Client: The target is a polyhydroxyalkanoic acid synthase from Myxococcia, possibly just one domain of it, and the binder is a nanobody.

Target sequence: MQHIIKHDLSPELAKKAADKAAEHYVAKWEKYDAKMTWLSDTHAEVTFRVKGVSVAATIDMQPGEVVIDMQKVPLLLRPFKNMALDVVQRVMEKWIARAKDGELG

Starting nanobody: EVQLVESGGGLVKPGGSLRLSCAASGFTEEVIYEAWFRQAPGKEREFVSKIFWSGSTSYADSVKGRFTISRDNAKNSLYLQMNSLRAEDTAVYYCARLGADRGRFEIIWGQGTLVTVSS

In silico complex, binder last:
Amino acid sequence: MQHIIKHDLSPELAKKAADKAAEHYVAKWEKYDAKMTWLSDTHAEVTFRVKGVSVAATIDMQPGEVVIDMQKVPLLLRPFKNMALDVVQRVMEKWIARAKDGELG
Amino acid sequence: EVQLVESGGGLVKPGGSLRLSCAASGFTEEVIYEAWFRQAPGKEREFVSKIFWSGSTSYADSVKGRFTISRDNAKNSLYLQMNSLRAEDTAVYYCARLGADRGRFEIIWGQGTLVTVSS
């Protein structure tokens, strides 16, 4: 199921905000071997491992929104998926707000 | 070991349709998602569409409503149905697969198939 974060940033500022959010997120989740890779200017993958299970999500930069989509996880890991999405939401909203304040240029 | 081979590209007039295929050979222990990207001459590679193994899909805004991604698990193949083609859709189209094998993530790219939309 897709998770959508709305914004009113330019495409360039939105990507800068996403980059900053990703840096924060990867550092916070280092113990899960979190890694983010941009495959184009608008599409990134985030991978990590939780208790031996490989988990991936994609981040799609679209006009006026950031779309986050995460693979299905085993039932026992659903609380982790929900927590991870909540963290991504809060961190992304933080950097969107900072970008609007001119902190990212 | 795992190879992706695209096919179905060609020359088509504006408003026309094409169906791209991506045949996978070899084994991936866990396929996470498959995707289409494209790259026009002089431009950077751009995302087109993806499908998670679970069936969830997404599309770049520029192709929504015109392109449909799908897969056939029995044939180990990924498809992109492209309708209402425009000149700006001219590009080399690549399929990609994100898999996990032996606990390691790997993205694999195909070689590409050329789509030319021209009068």

Where do they meet?

Consultant: Mostly on the target's strands, where L39 and V55 lie among polar residues such as H43 and T58 and the acidic E45, D60 and D69. Numbering runs sequentially along each chain, without an antibody scheme. All structures and outcomes here are computed predictions about the interface, not measurements.

Client: What does Y33Q do in the nanobody's CDR1?

Consultant: It ranks far lower than the start. Y33 hydrogen-bonds to target E45 and rests against target T58. With glutamine, no reliable binding arrangement emerges, suggesting that polarity cannot substitute for the ring.

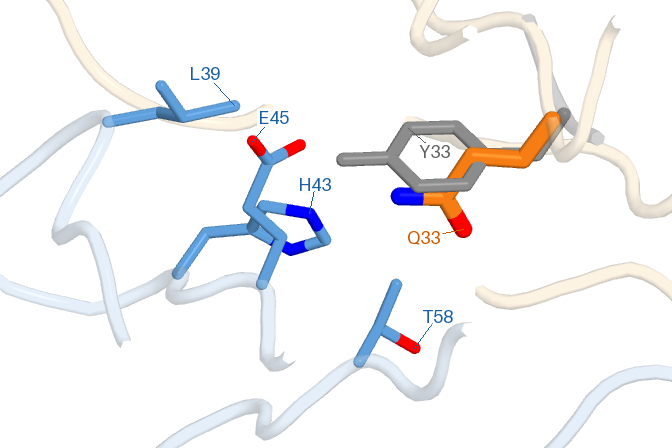
Y33Q is overlaid on the earlier pose, with the old side chain gray, the new one orange and target L39, H43, E45 and T58 blue. Throughout, dashed lines are the polar contacts of just the one model drawn; the text goes by what most predictions agree on, which may be fewer bonds.

Client: And F105L, in CDR3?

Consultant: It is predicted to be very harmful. F105 lies against target T47, S54 and V55, while the variant cannot be placed with confidence. Leucine is hydrophobic too, but may cover too little of this patch.

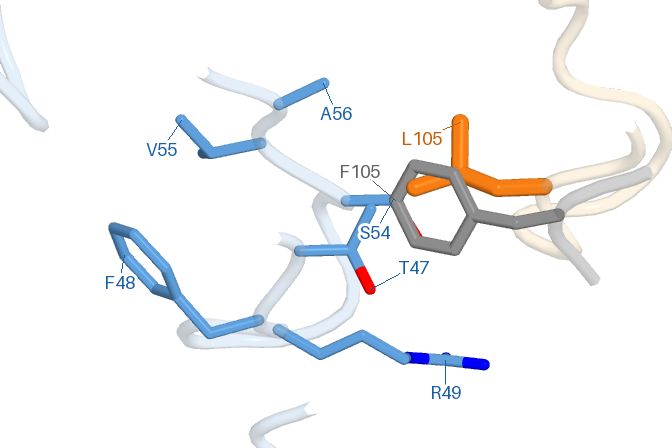
F105L is shown with target T47, F48, S54 and V55.

Client: What about F52S/T57D/F105L?

Consultant: This variant is predicted to bind far worse. In CDR2, F52 contacts target D69, M70 and Q71, and the T57 backbone bonds to target Q2. The new pose is uncertain, but F105L alone does that, so the other replacements cannot be judged.

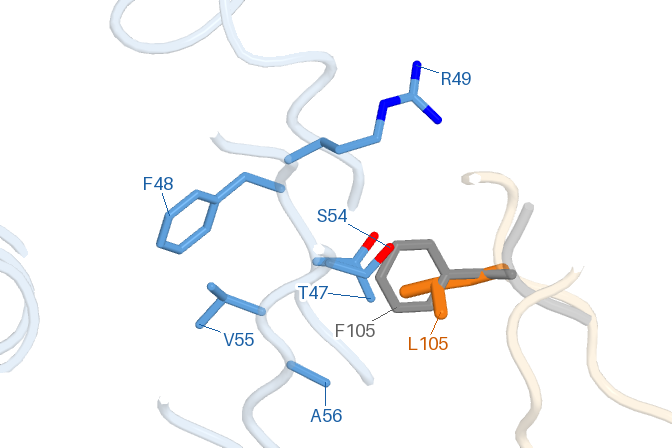
F105L appears beside target T47, R49, S54 and V55.

Client: How does Y59P/E106Q/I107M fare?

Consultant: The modelled interface improves, making this the running best. M107 settles against target L39, which isoleucine only grazes. Proline keeps position 59's backbone hydrogen bond to target Q62, and neither residue at 106 has a lasting contact. Elsewhere, F105 reaches target F48 and S58 replaces T57 in bonding to target Q2, while K50's salt bridge to target D60 and S56's bond to target D69 drop out. Flexible methionine may fit better, but no replacement can be credited individually.

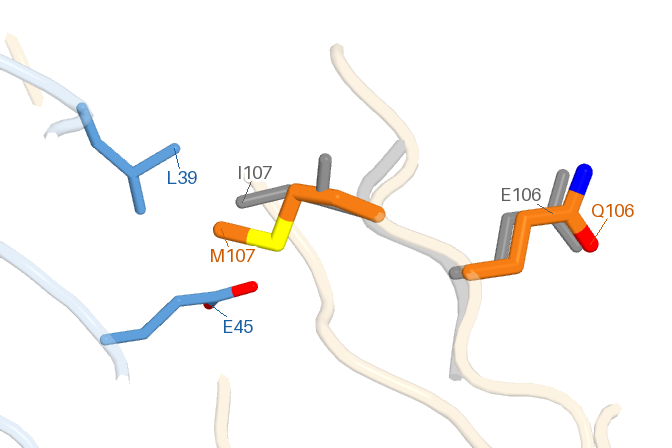
I107M and E106Q are shown with target L39 and E45.

Client: What if W53L is added?

Consultant: It ranks far higher and joins the previous three replacements in the running best. Neither side chain at this CDR2 position holds a target contact, so direct contacts do not explain the gain. Y33 gains a hydrogen bond to target H43, K50 shifts its packing from target D69 to that histidine, and F52 reaches target T58, although K50 and S58 each lose a hydrogen bond. The smaller residue may let its neighbours settle differently.

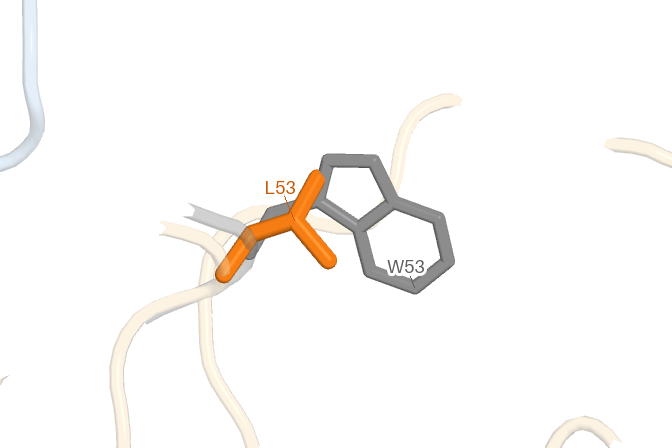
W53L is shown with no target residue near enough to draw.

Client: And S56P, in the same loop?

Consultant: That is predicted to be deleterious. In the running best, S56 again hydrogen-bonds to target D69, whereas proline has no hydroxyl and merely brushes target M1 and D69. Bonds from Y33, T57 and S58 also disappear, apparently outweighing contacts that K50 regains.

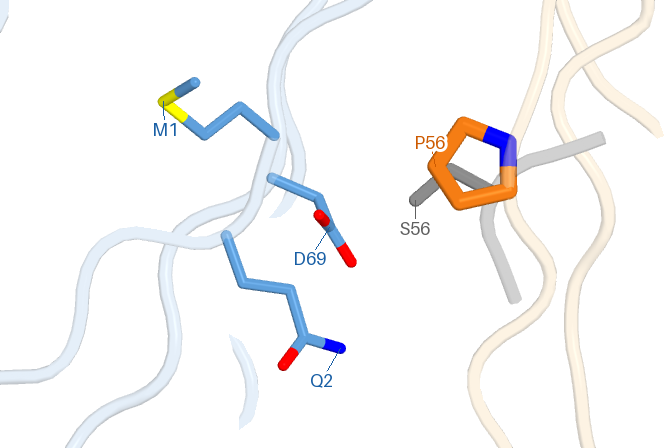
S56P appears with target M1, Q2 and D69.

Client: What comes of E30K/I32G/F52L?

Consultant: The modelled interface deteriorates sharply, leaving no dependable pose. E30 is peripheral, but I32 touches target Q71, and F52 spans target A57, T58 and D69 through Q71. Shrinking both probably costs packing, though the effects are not separated.

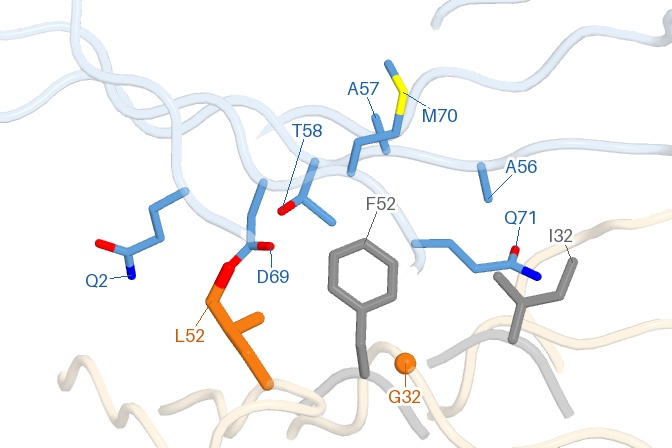
F52L and I32G are drawn with target A57, T58, D69, M70 and Q71.

Client: How about K50H?

Consultant: It is predicted to bind much worse. K50 lies against target H43 and T58 and forms a salt bridge with target D69. Histidine is shorter and mostly uncharged, which may explain why the variant has no convincing placement.

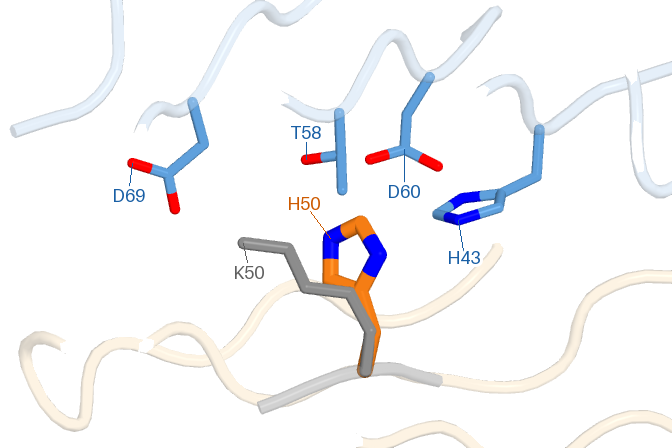
K50H is overlaid on the earlier pose beside target H43, T58, D60 and D69.

Client: And K50Y?

Consultant: It also ranks far lower, with its pose unresolved. Tyrosine offers bulk and a hydroxyl but no salt bridge. Together, the two variants suggest that this acidic patch favors a flexible, positive side chain.

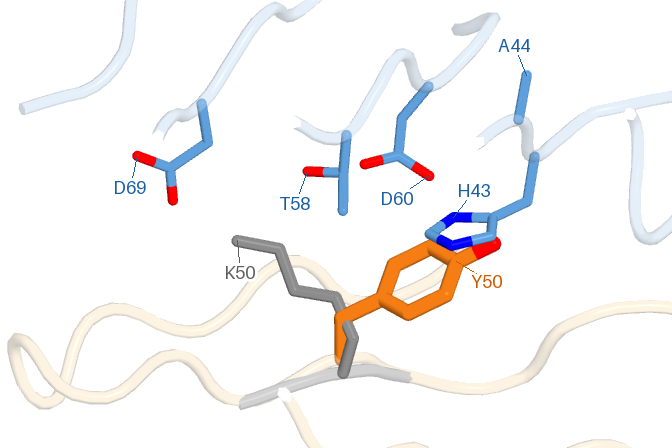
K50Y is overlaid on the earlier pose near target H43, T58, D60 and D69.

Client: What does F52Y do?

Consultant: It is predicted to be strongly deleterious. Phenylalanine's broad contact, from target T58 across to M70, gives way to an uncertain pose. The only addition is a hydroxyl, which perhaps lacks room or a bonding partner.

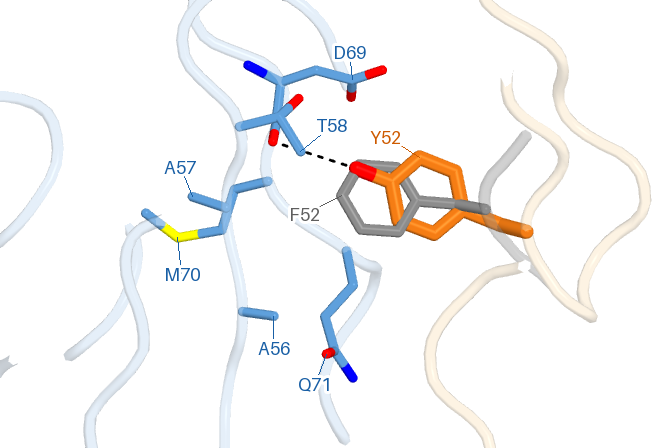
F52Y is shown among target A57, T58, D69, M70 and Q71.

Client: And L98H, in CDR3?

Consultant: Predicted binding is far worse. L98 leans on target E45, and although histidine could in principle bond to glutamate, no trustworthy complex results. Leucine's shape may matter more here than polar pairing.

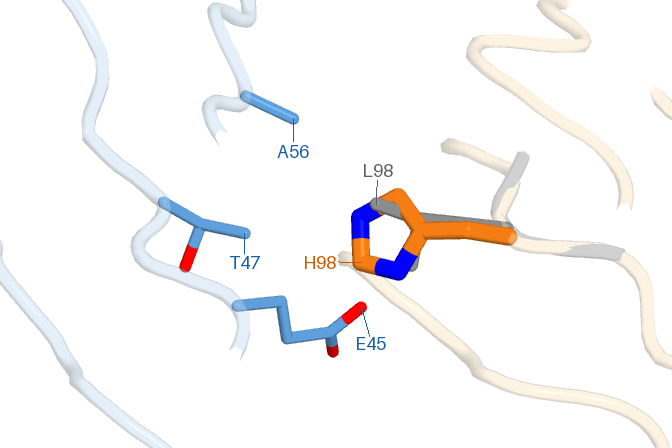
L98H appears beside target E45, T47 and A56.

Client: What about Y33K/S58K/L98H?

Consultant: This ranks far below the running best, without a settled pose. It removes the hydroxyls linking Y33 to target H43 and E45, and S58 to target D60. Lysines near those acids do not rescue L98H, which could account for the drop alone.

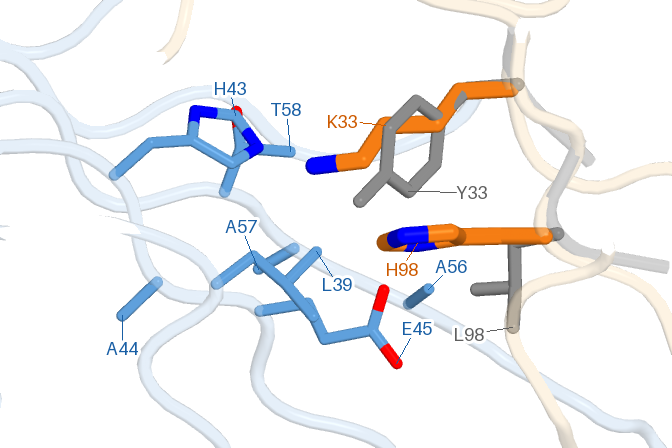
Y33K and L98H are overlaid on the earlier pose with target H43, E45 and T58.

Client: How does E30N/S54W/A100T compare?

Consultant: The modelled interface deteriorates greatly. W54 presses against target K72, which serine only skims, but N30 loses glutamate's faint contacts and T100, like alanine, hardly reaches target S54. Y33 loses its bond to target H43, and F52 its contact with target T58. Bulk at the edge may disturb the centre, though the cause is not isolated.

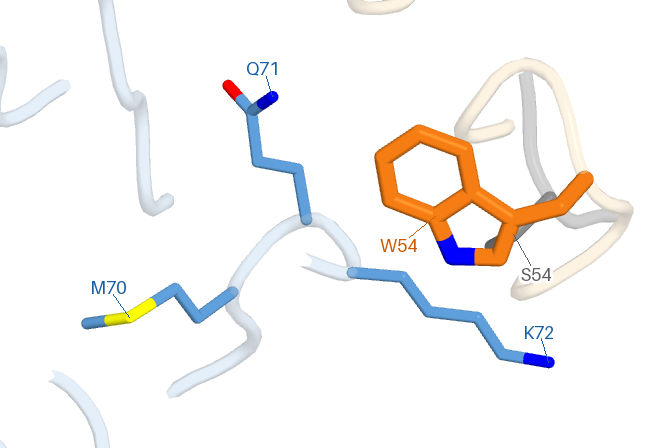
S54W is drawn with target M70, Q71 and K72.

Client: And A100L by itself?

Consultant: It is predicted to be harmful. Leucine makes fuller contact with target S54, while F105 trades target F48 for A56. Y33 loses its hydrogen bonds to target H43 and E45, which probably outweighs the added packing.

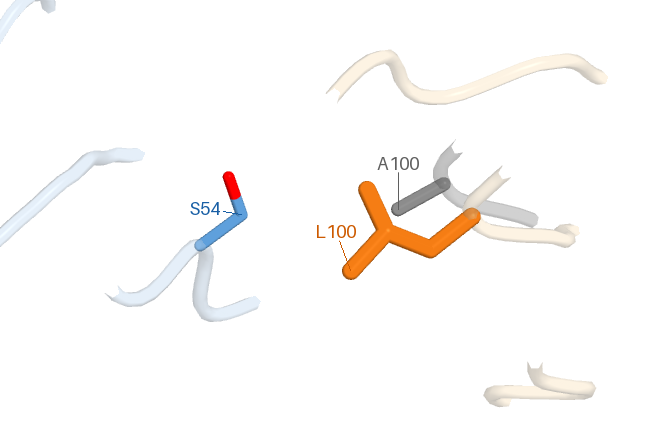
A100L is shown next to target S54.

Client: What happens with E30T/Y33Q/F52Y?

Consultant: It ranks much lower and cannot be reliably positioned. Y33Q and F52Y each alter a well-connected ring and rank far lower alone, so this says little about the peripheral E30T.

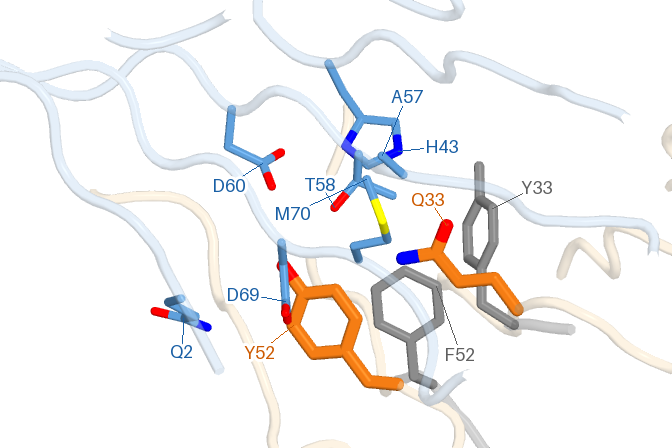
F52Y and Y33Q are overlaid on the earlier pose with target H43, T58, D69 and M70.

Client: And F52H/L98R/F105M?

Consultant: It is predicted to be highly harmful, with no clear binding arrangement. Both phenylalanines that cover the target's strands are replaced, along with the leucine against target E45. Lost nonpolar fit is a plausible cause, but the blame cannot be divided.

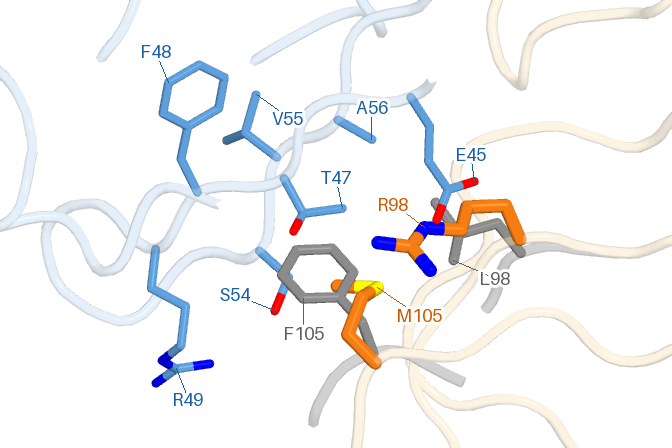
F105M and L98R are overlaid on the earlier pose with target E45, T47, F48, S54 and V55.

Client: What about Y33F/S58G/F105L?

Consultant: This variant is predicted to bind far worse, and its placement is doubtful. It deletes the hydroxyls that bond to target H43, E45 and D60, but with F105L present, their own worth remains unknown.

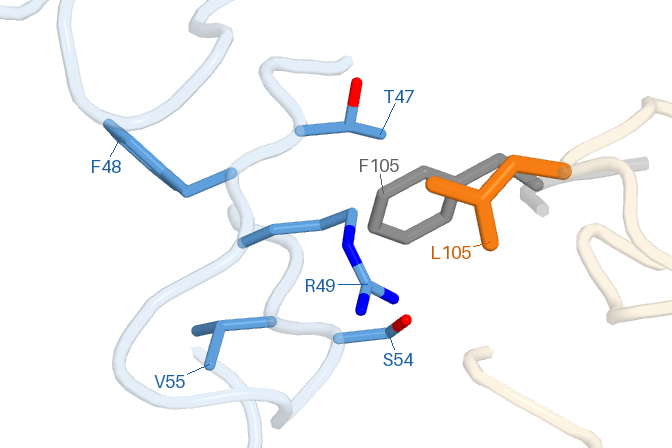
F105L is overlaid on the earlier pose beside target T47, F48, S54 and V55.

Client: How does E30R/I32V/S56H do?

Consultant: It ranks far lower. V32 still touches target Q71 and H56 still bonds to target D69, while R30 loses only glancing contacts. K50 shifts from target H43 toward D60 and D69, F52 leaves target T58, and T57 loses its bond to target Q2. These mixed changes do not clearly explain so large a drop.

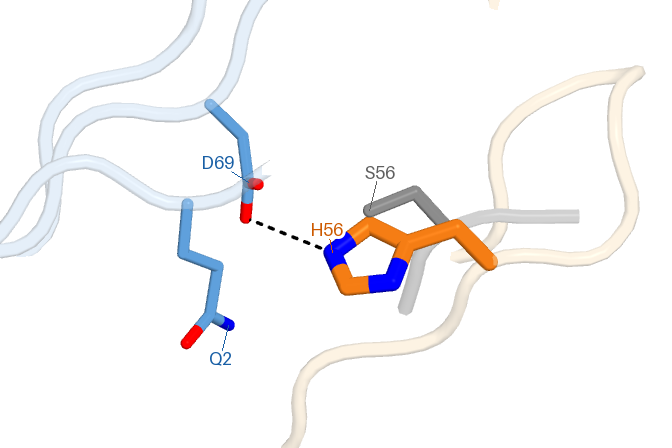
S56H appears with target Q2 and D69.

Client: Which design is best overall?

Consultant: The one carrying W53L/Y59P/E106Q/I107M, which ranks far higher than the start. Its interface is predicted with moderate confidence.

Final nanobody: EVQLVESGGGLVKPGGSLRLSCAASGFTEEVIYEAWFRQAPGKEREFVSKIFLSGSTSPADSVKGRFTISRDNAKNSLYLQMNSLRAEDTAVYYCARLGADRGRFQMIWGQGTLVTVSS

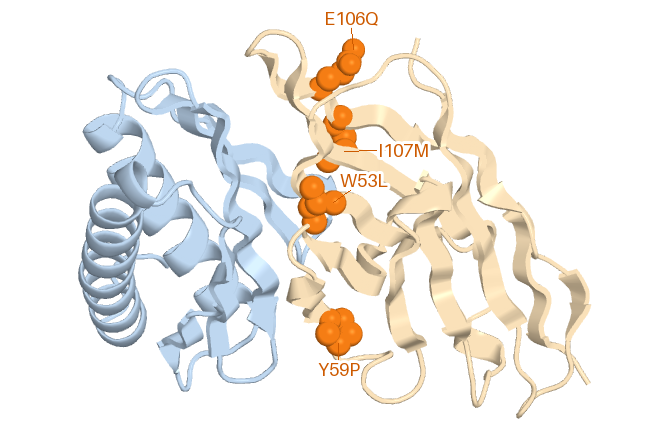
The whole final complex shows the target in pale blue, the binder in pale orange and the side chains of W53L/Y59P/E106Q/I107M as orange spheres.

Client: So what does this target want from a binder?

Consultant: The predictions favor aromatic rings across its strands: tyrosine at 33 bonding to target H43 and E45, phenylalanine at 52 against target T58 and D69 through Q71, and phenylalanine at 105 over target T47, F48, S54 and V55. They also favor lysine at 50 and serine at 56 to engage target D69, and leucine at 98 against target E45. Away from direct contact, leucine is preferred to tryptophan at 53, while P59, Q106 and M107 are supported only as a group.

They argue against swapping those rings even for similar residues, as in F52Y or F105L, against rings at 50, and against proline at 56 or histidine at 98. Extra bulk at the edge, as at 100, is also disfavored when it comes with the loss of central hydrogen bonds.